The target is R-spondin 2, a secreted protein that amplifies Wnt signalling; the version here comes from Laurasiatheria, a large group of mammals. The binder is a nanobody, a single antibody domain that reaches its target mainly through three variable loops, CDR1, CDR2 and CDR3. Both chains are numbered sequentially along the sequences shown, not by an antibody scheme.

Target, R-spondin 2: MPEEVLRDFTENGCRIENCDSCFSKDFCTKCKVGFYLHRGRCFDECPDGFAPLDESMECVEGCEVGHWSEWGTCSRNNRTCGFKWGLETRTRQIVKKPAKDTIPCPTIAESRRCKMAMRHCPGGN

Binder, starting design: QVQLQESGGGLVQAGGSLRLSCAASERLSSIQTIGWFRQAPGREREFLAQIRFIADSTYYAESVKDRTTISRDNAKNTVYLEMNNLNADDTGIYFCAAFARDSRNREVWNNYWGQGTQVTVSS

Every verdict on binding below rests on a computed estimate of the interface, and the structures are modelled too; nothing here is measured.

In the starting model, the nanobody sits on a patch that mixes greasy and charged residues. Target residues F23 and F27, both in loops, meet T33 of CDR1, A97, F99 and N111 of CDR3, and the framework residues F37 and F47. CDR2 covers a more polar stretch: R52 forms a salt bridge with target E58 and packs against L37, A55 also touches E58, and I54 lies against E55 and S56 while its backbone hydrogen-bonds to K100. Y59, at the end of CDR2, rests on F27 and R39. E44, in the framework, pairs with K25. Two questions run through what follows: which of these contacts matter, and which side chains suit each place?

### Mutant 1: A55→L and N111→Q

The replacements are A55→L in CDR2 and N111→Q in CDR3. Together they are expected to reduce affinity, so the parent sequence stays as it is. In the parent sequence, A55 packs on target E58, while N111 hydrogen-bonds to the backbone of C22 and packs on F23. In the mutant, neither new side chain has a dependable modelled position. Both are larger than the originals, and the added bulk may fit poorly, but the pair cannot show which one does the harm.

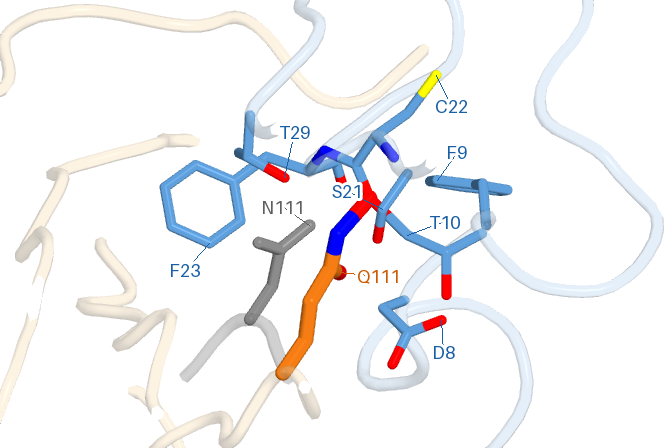
N111→Q in CDR3, with the old side chain in gray, the new one in orange and target residues including C22, F23 and T29 in blue. Here and below, any dashes link polar atoms that lie close in one sampled model; the text follows the consensus of the predictions, so the two can differ.

### Mutant 2: G35→N and R52→T

Here G35→N in CDR1 is combined with R52→T in CDR2. The mutant is expected to enhance affinity and becomes the new parent sequence. That is surprising at first, because R52 gives up its salt bridge with E58 and its packing on L37, and T52 makes no steady contact in their place. N35 only grazes F27, much as G35 grazed F23. The larger change is that the whole nanobody settles differently: Q32 now packs on E58, F37 on F27 and R45 on F23, while T33, A97 and F99 leave F23. The new arrangement may suit the surface better overall, but the contacts do not say which replacement brings it about.

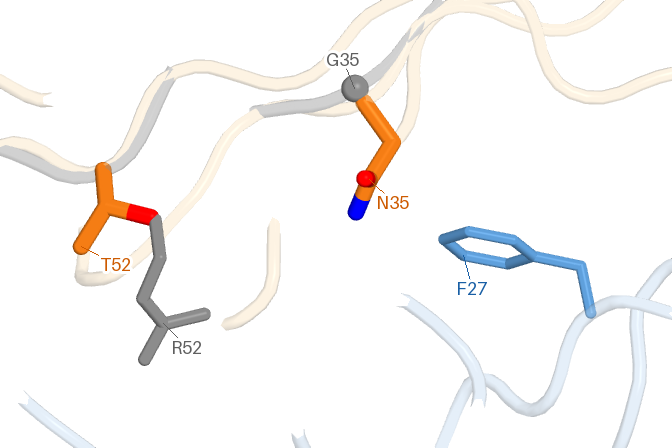
R52→T and G35→N, with the old binder laid onto the new pose and target residue F27 shown.

### Mutant 3: Q32→L

The single replacement is Q32→L in CDR1. It is expected to reduce affinity greatly, and the parent sequence is kept. Q32 hydrogen-bonds to target E58 and packs against it; L32 has no reliably modelled place. Leucine is close to glutamine in size but cannot hydrogen-bond through its side chain, so a likely reason is that a purely greasy group is a poor partner for the charged E58.

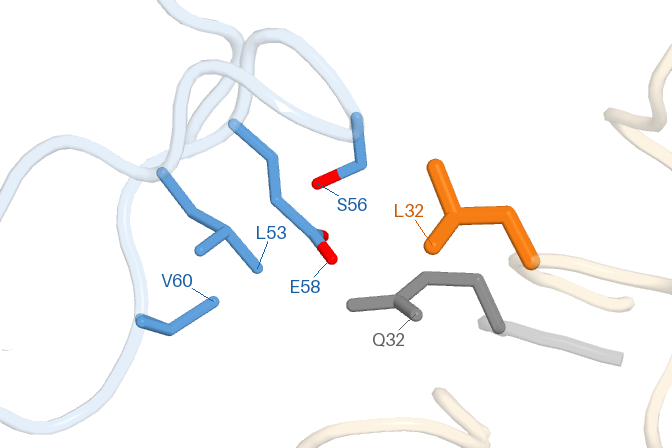
Q32→L in CDR1, facing target residues L53, S56, E58 and V60.

### Mutant 4: Q32→Y

Position 32 changes again, this time to tyrosine, which is both aromatic and able to hydrogen-bond. Against the parent sequence, Q32→Y is expected to reduce affinity, and it is not carried forward. Locally it looks respectable: Y32 hydrogen-bonds to the backbone of S56 and packs on S56 and E58. The binder as a whole shifts, however. T33 and N35 gain packing on F23, but R45 loses it, and W109 loses both its backbone hydrogen bond to K30 and its packing on S56. E44 also ends up near target D26, and two negative charges close together may be part of the cost.

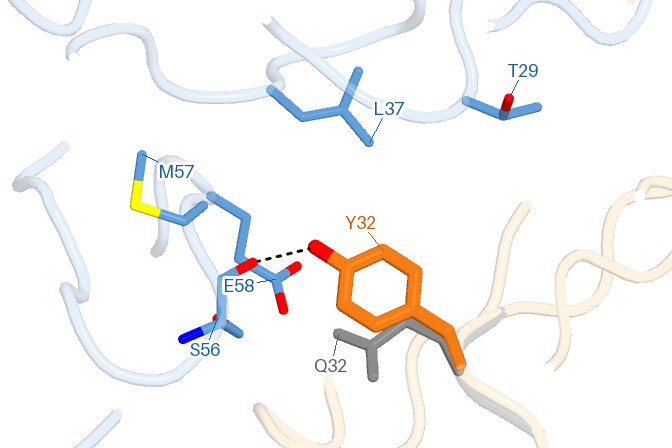
Q32→Y in CDR1, with the old binder laid onto the new pose and target residues S56, M57 and E58 among those shown.

### Mutant 5: Y59→P

Y59→P alters the end of CDR2. A large drop follows: the mutant is expected to reduce affinity greatly, and the parent sequence stands. Y59 packs on target R39, whereas P59 cannot be placed with any certainty. Proline is smaller, has no aromatic ring and restricts the backbone, so it probably cannot replace the broad surface that tyrosine lays against R39.

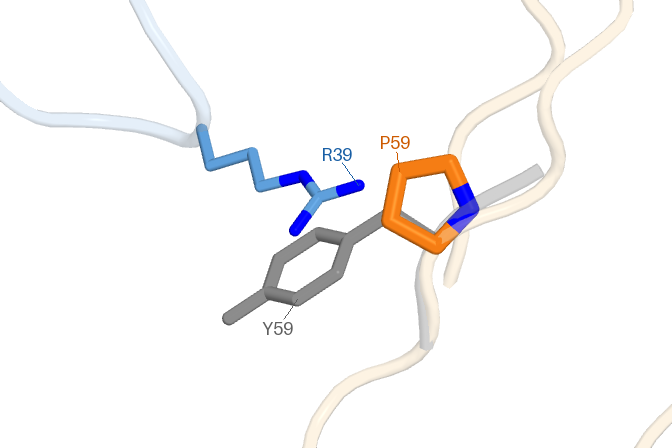
Y59→P in CDR2, laid onto the earlier design's pose, with target residue R39.

### Mutant 6: Y59→I and W109→Q

This mutant joins Y59→I in CDR2 to W109→Q in CDR3. The pair is expected to reduce affinity greatly, and neither replacement is kept. In the parent sequence, Y59 packs on R39. W109 does more: its backbone hydrogen-bonds to K30, its side chain hydrogen-bonds to the backbone of E55, and it packs on E55 and S56. Neither I59 nor Q109 has a trustworthy position in the model. Glutamine is polar but lacks tryptophan's wide aromatic surface, which may matter here, though the pairing leaves the blame undivided.

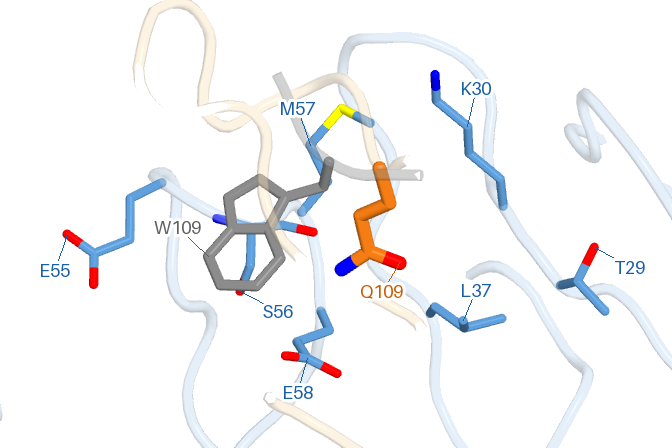
W109→Q in CDR3, laid onto the earlier design's pose, near target residues K30, E55, S56 and M57.

### Mutant 7: T33→I and I34→V

Two neighbours in CDR1 change together, T33→I and I34→V. The mutant is expected to enhance affinity and is the new parent sequence. The direct contacts are modest. T33 only brushes E58, and I33 brushes both E58 and L37; position 34 has no steady contact with the target before or after. Other gains appear around them: Q32 packs on S56, E44 forms a salt bridge with R15, and the backbone of R45 hydrogen-bonds to S24, while R45 stops packing on F9. One plausible contribution is that a greasy side chain at 33 suits the neighbourhood of L37, but the two replacements are not separated.

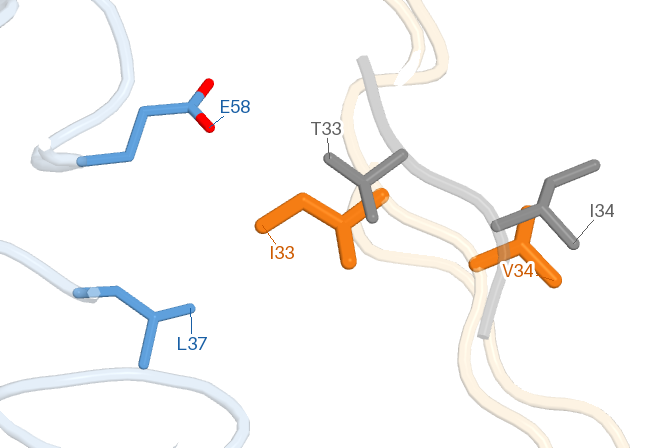
T33→I and I34→V in CDR1, with target residues L37 and E58.

### Mutant 8: Q32→Y

Q32→Y returns, now in a parent sequence that carries I33 and V34. This time it is expected to enhance affinity, and Y32 is carried forward. Q32 packs on S56; Y32 packs on both E55 and S56 and hydrogen-bonds to the backbone of E55. Nearby, R45 gains packing on S24, and W109 trades S56 for M57. Tyrosine offers an aromatic face and a polar hydroxyl in one side chain, which likely suits this mixed spot. The contrast with the earlier Q32→Y mutant teaches something general: the same replacement can be predicted to help or hurt depending on the residues around it and how the binder sits.

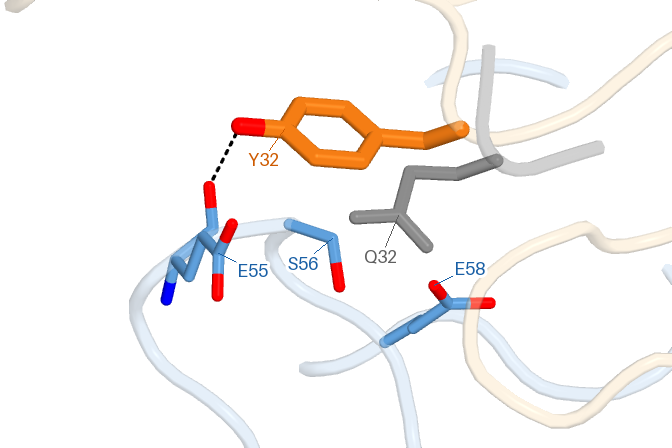
Q32→Y in CDR1, with target residues E55, S56 and E58.

### Mutant 9: Y59→F

Y59→F removes only the hydroxyl from the tyrosine in CDR2. It is expected to leave affinity about the same, so the parent sequence remains. F59 packs on F27 and R39 just as Y59 does, and the one loss noted elsewhere is R45's packing on S24. The inference is that the ring's surface matters here more than its hydroxyl.

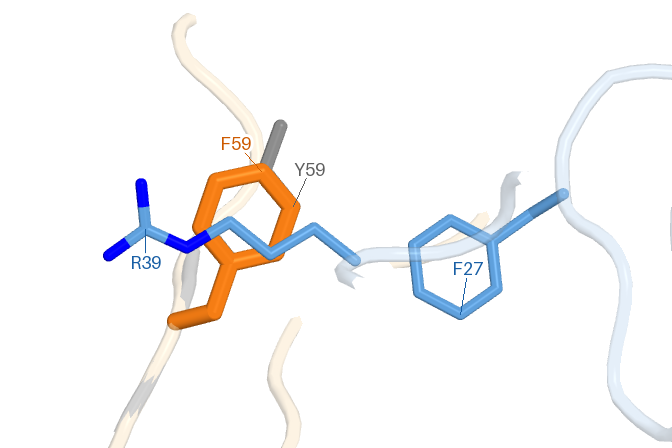
Y59→F in CDR2, resting near target residues F27 and R39.

### Mutant 10: I33→V

I33→V trims the CDR1 side chain by one carbon. For so small a change the effect is striking: it is expected to reduce affinity greatly, and I33 stays. I33 lightly touches L37 and E58, while V33 lightly touches T29 instead. R45 loses its packing on S24, and N111 exchanges a hydrogen bond to the backbone of T29 for one to S21. Valine's shorter side chain may fill the space near L37 less well, but these contacts do not account for the size of the drop.

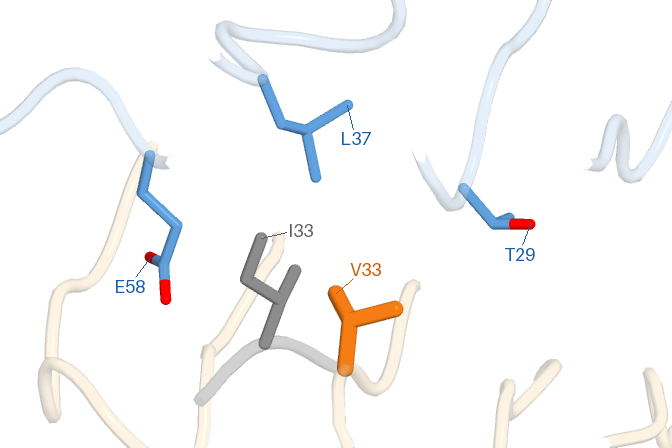
I33→V in CDR1, with target residues T29, L37 and E58.

### Mutant 11: I54→F and N110→F

Phenylalanine enters at two places, I54→F in CDR2 and N110→F in CDR3. The mutant is expected to reduce affinity greatly, leaving the parent sequence unchanged. I54 packs on target L53, one greasy side chain against another, and N110 barely meets K30. Neither phenylalanine is placed dependably. Extra aromatic bulk may not fit at one or both sites, but this mutant cannot say which.

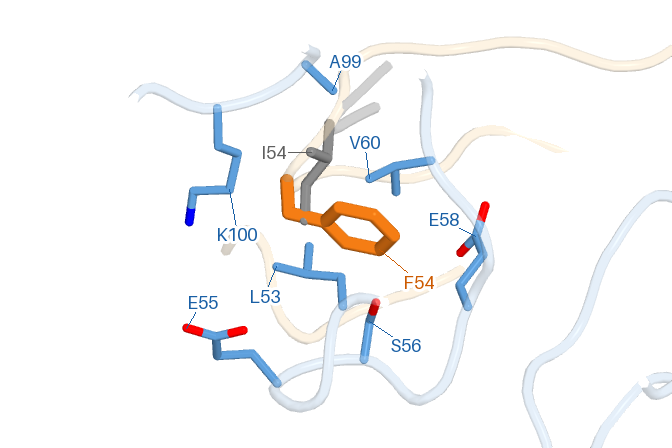
I54→F in CDR2, with target residues L53, E55, S56 and K100 among those shown.

### Mutant 12: T52→I and I54→P

T52→I and I54→P both fall in CDR2. They too are expected to reduce affinity greatly, and neither is adopted. T52 lightly touches E58 and I54 packs on L53; the model gives no firm position for either replacement. Proline limits how the loop can bend, and isoleucine puts a greasy group near a charged residue. Either could contribute, and the two effects remain tangled.

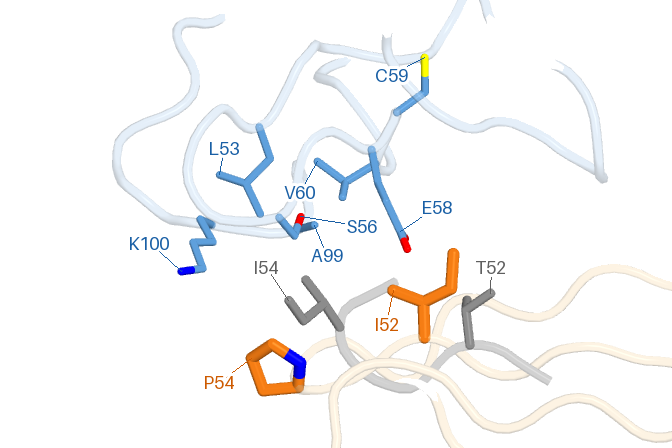
I54→P and T52→I in CDR2, near target residues L53, E58 and K100.

### Mutant 13: F99→T

F99→T replaces an aromatic side chain in CDR3 with a small polar one. The mutant is expected to reduce affinity, and F99 is retained. F99 packs on K30, whereas T99 packs on T29 and hydrogen-bonds to it. Y32 moves its hydrogen bond from the backbone of E55 to that of S56 and no longer packs on E55; F37 loses packing on T29, though T52 gains packing on E58 and I54 on E55. The new hydrogen bond apparently does not make up for the lost aromatic surface.

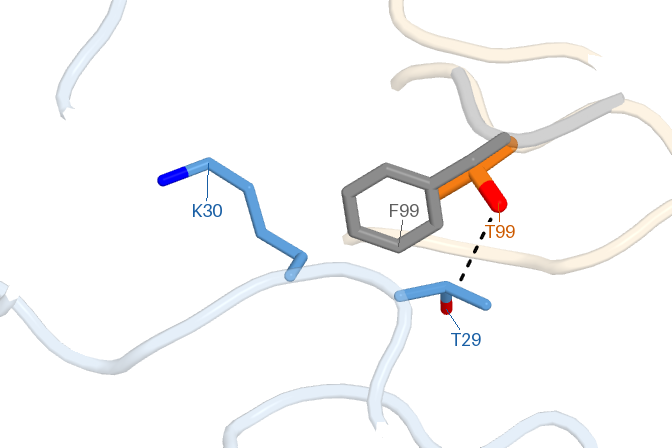
F99→T in CDR3, with the old binder laid onto the new pose and target residues T29 and K30.

### Mutant 14: N35→F and T52→K

N35→F in CDR1 is paired with T52→K in CDR2. Despite some attractive new contacts, the pair is expected to reduce affinity and is set aside. N35 only grazes F27 and T29, while F35 packs on both. T52 scarcely meets E58, while K52 forms a salt bridge with it and hydrogen-bonds to the backbone of C59. F99 and W109 also gain packing on S56. Against this, Y32 loses packing on E55, R45 on S24 and I54 on L53. The local gains may come at the expense of a better overall fit, but the contacts do not settle the matter.

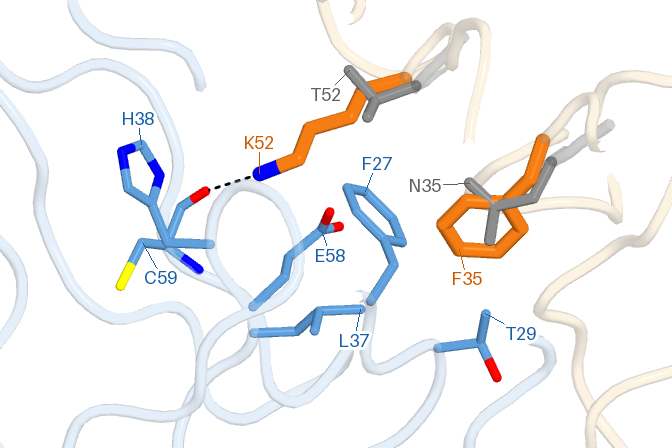
N35→F and T52→K, with target residues F27, T29, E58 and C59 among those shown.

### Mutant 15: I33→F and N35→G

Two CDR1 positions change, I33→F and N35→G. Affinity is expected to fall greatly, and the parent sequence holds. I33 touches L37 and E58 lightly, and N35 does the same with F27 and T29, yet neither new residue is modelled with assurance. Phenylalanine may be too bulky at 33, and glycine removes the side chain at 35 altogether; the pairing hides their separate shares.

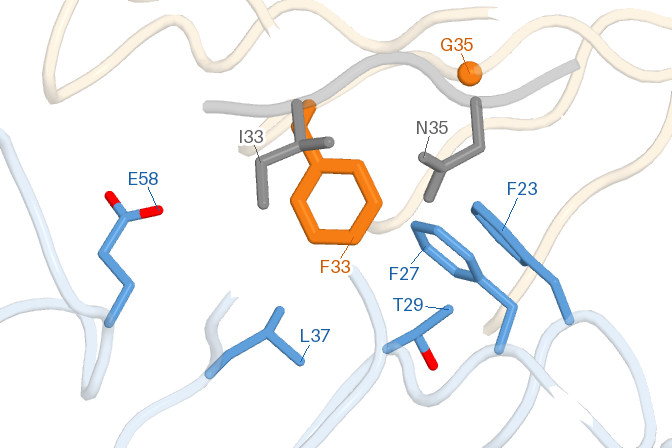
I33→F and N35→G in CDR1, near target residues F23, F27, L37 and E58.

### Mutant 16: Y59→K

Y59→K puts a positive charge at the end of CDR2. The mutant is expected to reduce affinity greatly, so Y59 remains. Y59 packs on F27 and R39, but K59 finds no clear place in the model. Lysine and the target's R39 are both positively charged, so repulsion is a reasonable explanation, along with the loss of the ring.

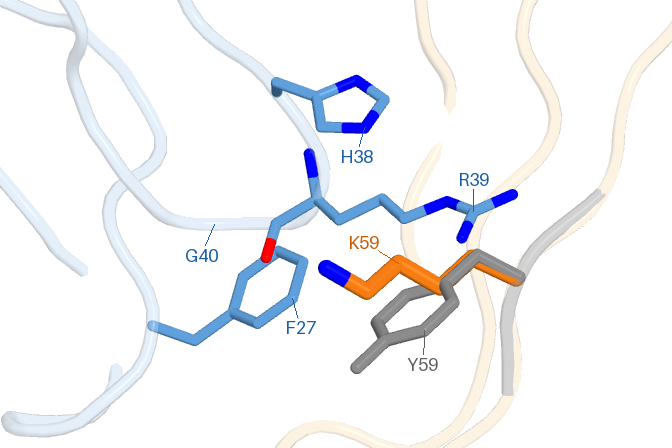
Y59→K in CDR2, laid onto the earlier design's pose, near target residues F27 and R39.

### Mutant 17: F99→Y

F99→Y adds a hydroxyl to the CDR3 aromatic. It is expected to make little difference to affinity, and the parent sequence is kept. Y99 still packs on K30, also packs on L37, and hydrogen-bonds to the backbone of S56. I33 gains packing on L37, W109 on S56, and N110 a hydrogen bond to K30. Why these additions bring no predicted gain is not clear from the contacts; what the two side chains share is the aromatic ring.

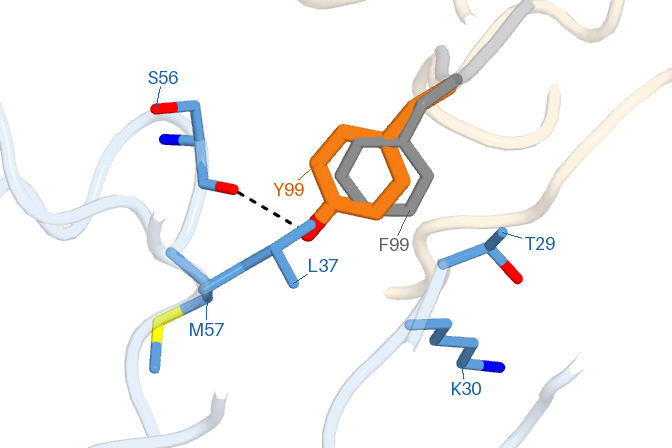
F99→Y in CDR3, with target residues K30, L37 and S56 among those shown.

### Mutant 18: Y59→L

Y59→L replaces the aromatic ring with a branched greasy side chain. Affinity is expected to stay about the same, and Y59 is not displaced. L59 keeps the packing on F27 and R39. An aromatic ring therefore does not seem essential here, provided that enough greasy surface remains.

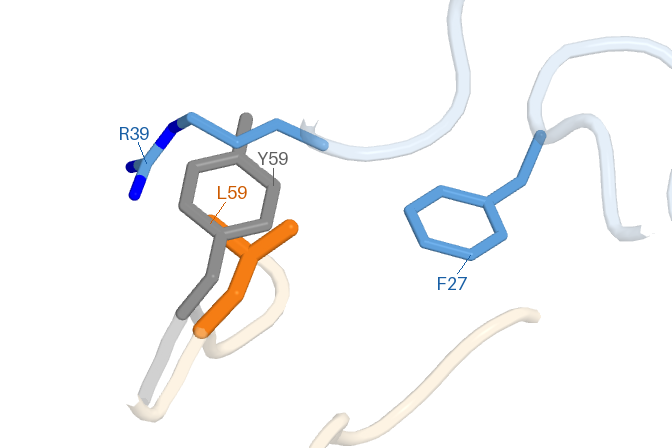
Y59→L in CDR2, with target residues F27 and R39.

### The final design

The best design overall is the parent sequence that emerges from mutant 8. It differs from the start by Q32→Y, T33→I, I34→V, G35→N and R52→T, and it is expected to bind with far greater affinity than the starting design.

Final design: QVQLQESGGGLVQAGGSLRLSCAASERLSSIYIVNWFRQAPGREREFLAQITFIADSTYYAESVKDRTTISRDNAKNTVYLEMNNLNADDTGIYFCAAFARDSRNREVWNNYWGQGTQVTVSS

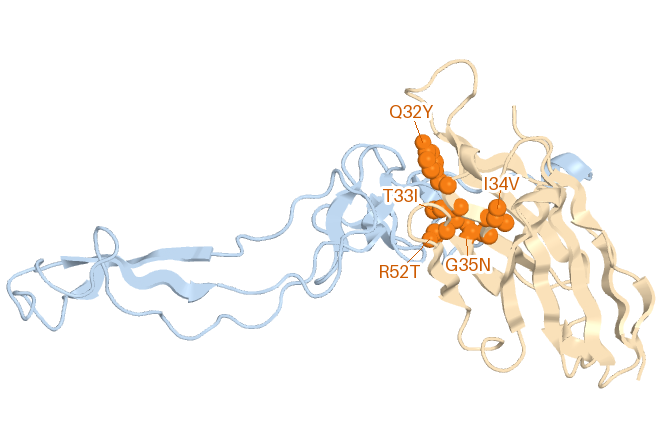
The whole final complex, with the target in pale blue, the binder in pale orange and the side chains that differ from the start as orange spheres.

### What this target wants from a binder

The predictions favor a nanobody that lays greasy and aromatic surface over the target's F23, F27 and K30 while meeting the polar edge around E55 and S56 with side chains that can also hydrogen-bond.

In CDR1, position 32 favors tyrosine once I33 and V34 are present; leucine does badly in the earlier background. Position 33 favors isoleucine: valine alone is predicted to be much worse, and phenylalanine fails in a pair. Asparagine at 35 belongs to the best design, but it was never tested alone.

In CDR2, position 59 needs a broad greasy side chain. Tyrosine, phenylalanine and leucine are predicted to be about equal, while proline and lysine are poor; isoleucine also fails, but only alongside a change at W109. I54 is best left alone, although both of its replacements came in pairs. At 52, a salt bridge with E58 does not guarantee a gain: the design improves when arginine leaves and worsens when lysine arrives, each time with a second change.

In CDR3, position 99 favors an aromatic ring, with phenylalanine and tyrosine about equal and threonine worse. W109 appears valuable for its contacts with K30, E55 and M57, though its only replacement was paired. The framework also takes part, with F37 and F47 on the aromatic patch, E44 pairing with R15, and R45 hydrogen-bonding to the backbones of E4, R7 and F23; none of these was varied, so their importance is inferred from contacts alone.

What to avoid, on these predictions, is proline in CDR2, positive charge beside R39, and the assumption that one new contact makes a better binder. The fit of the whole interface appears to count for more.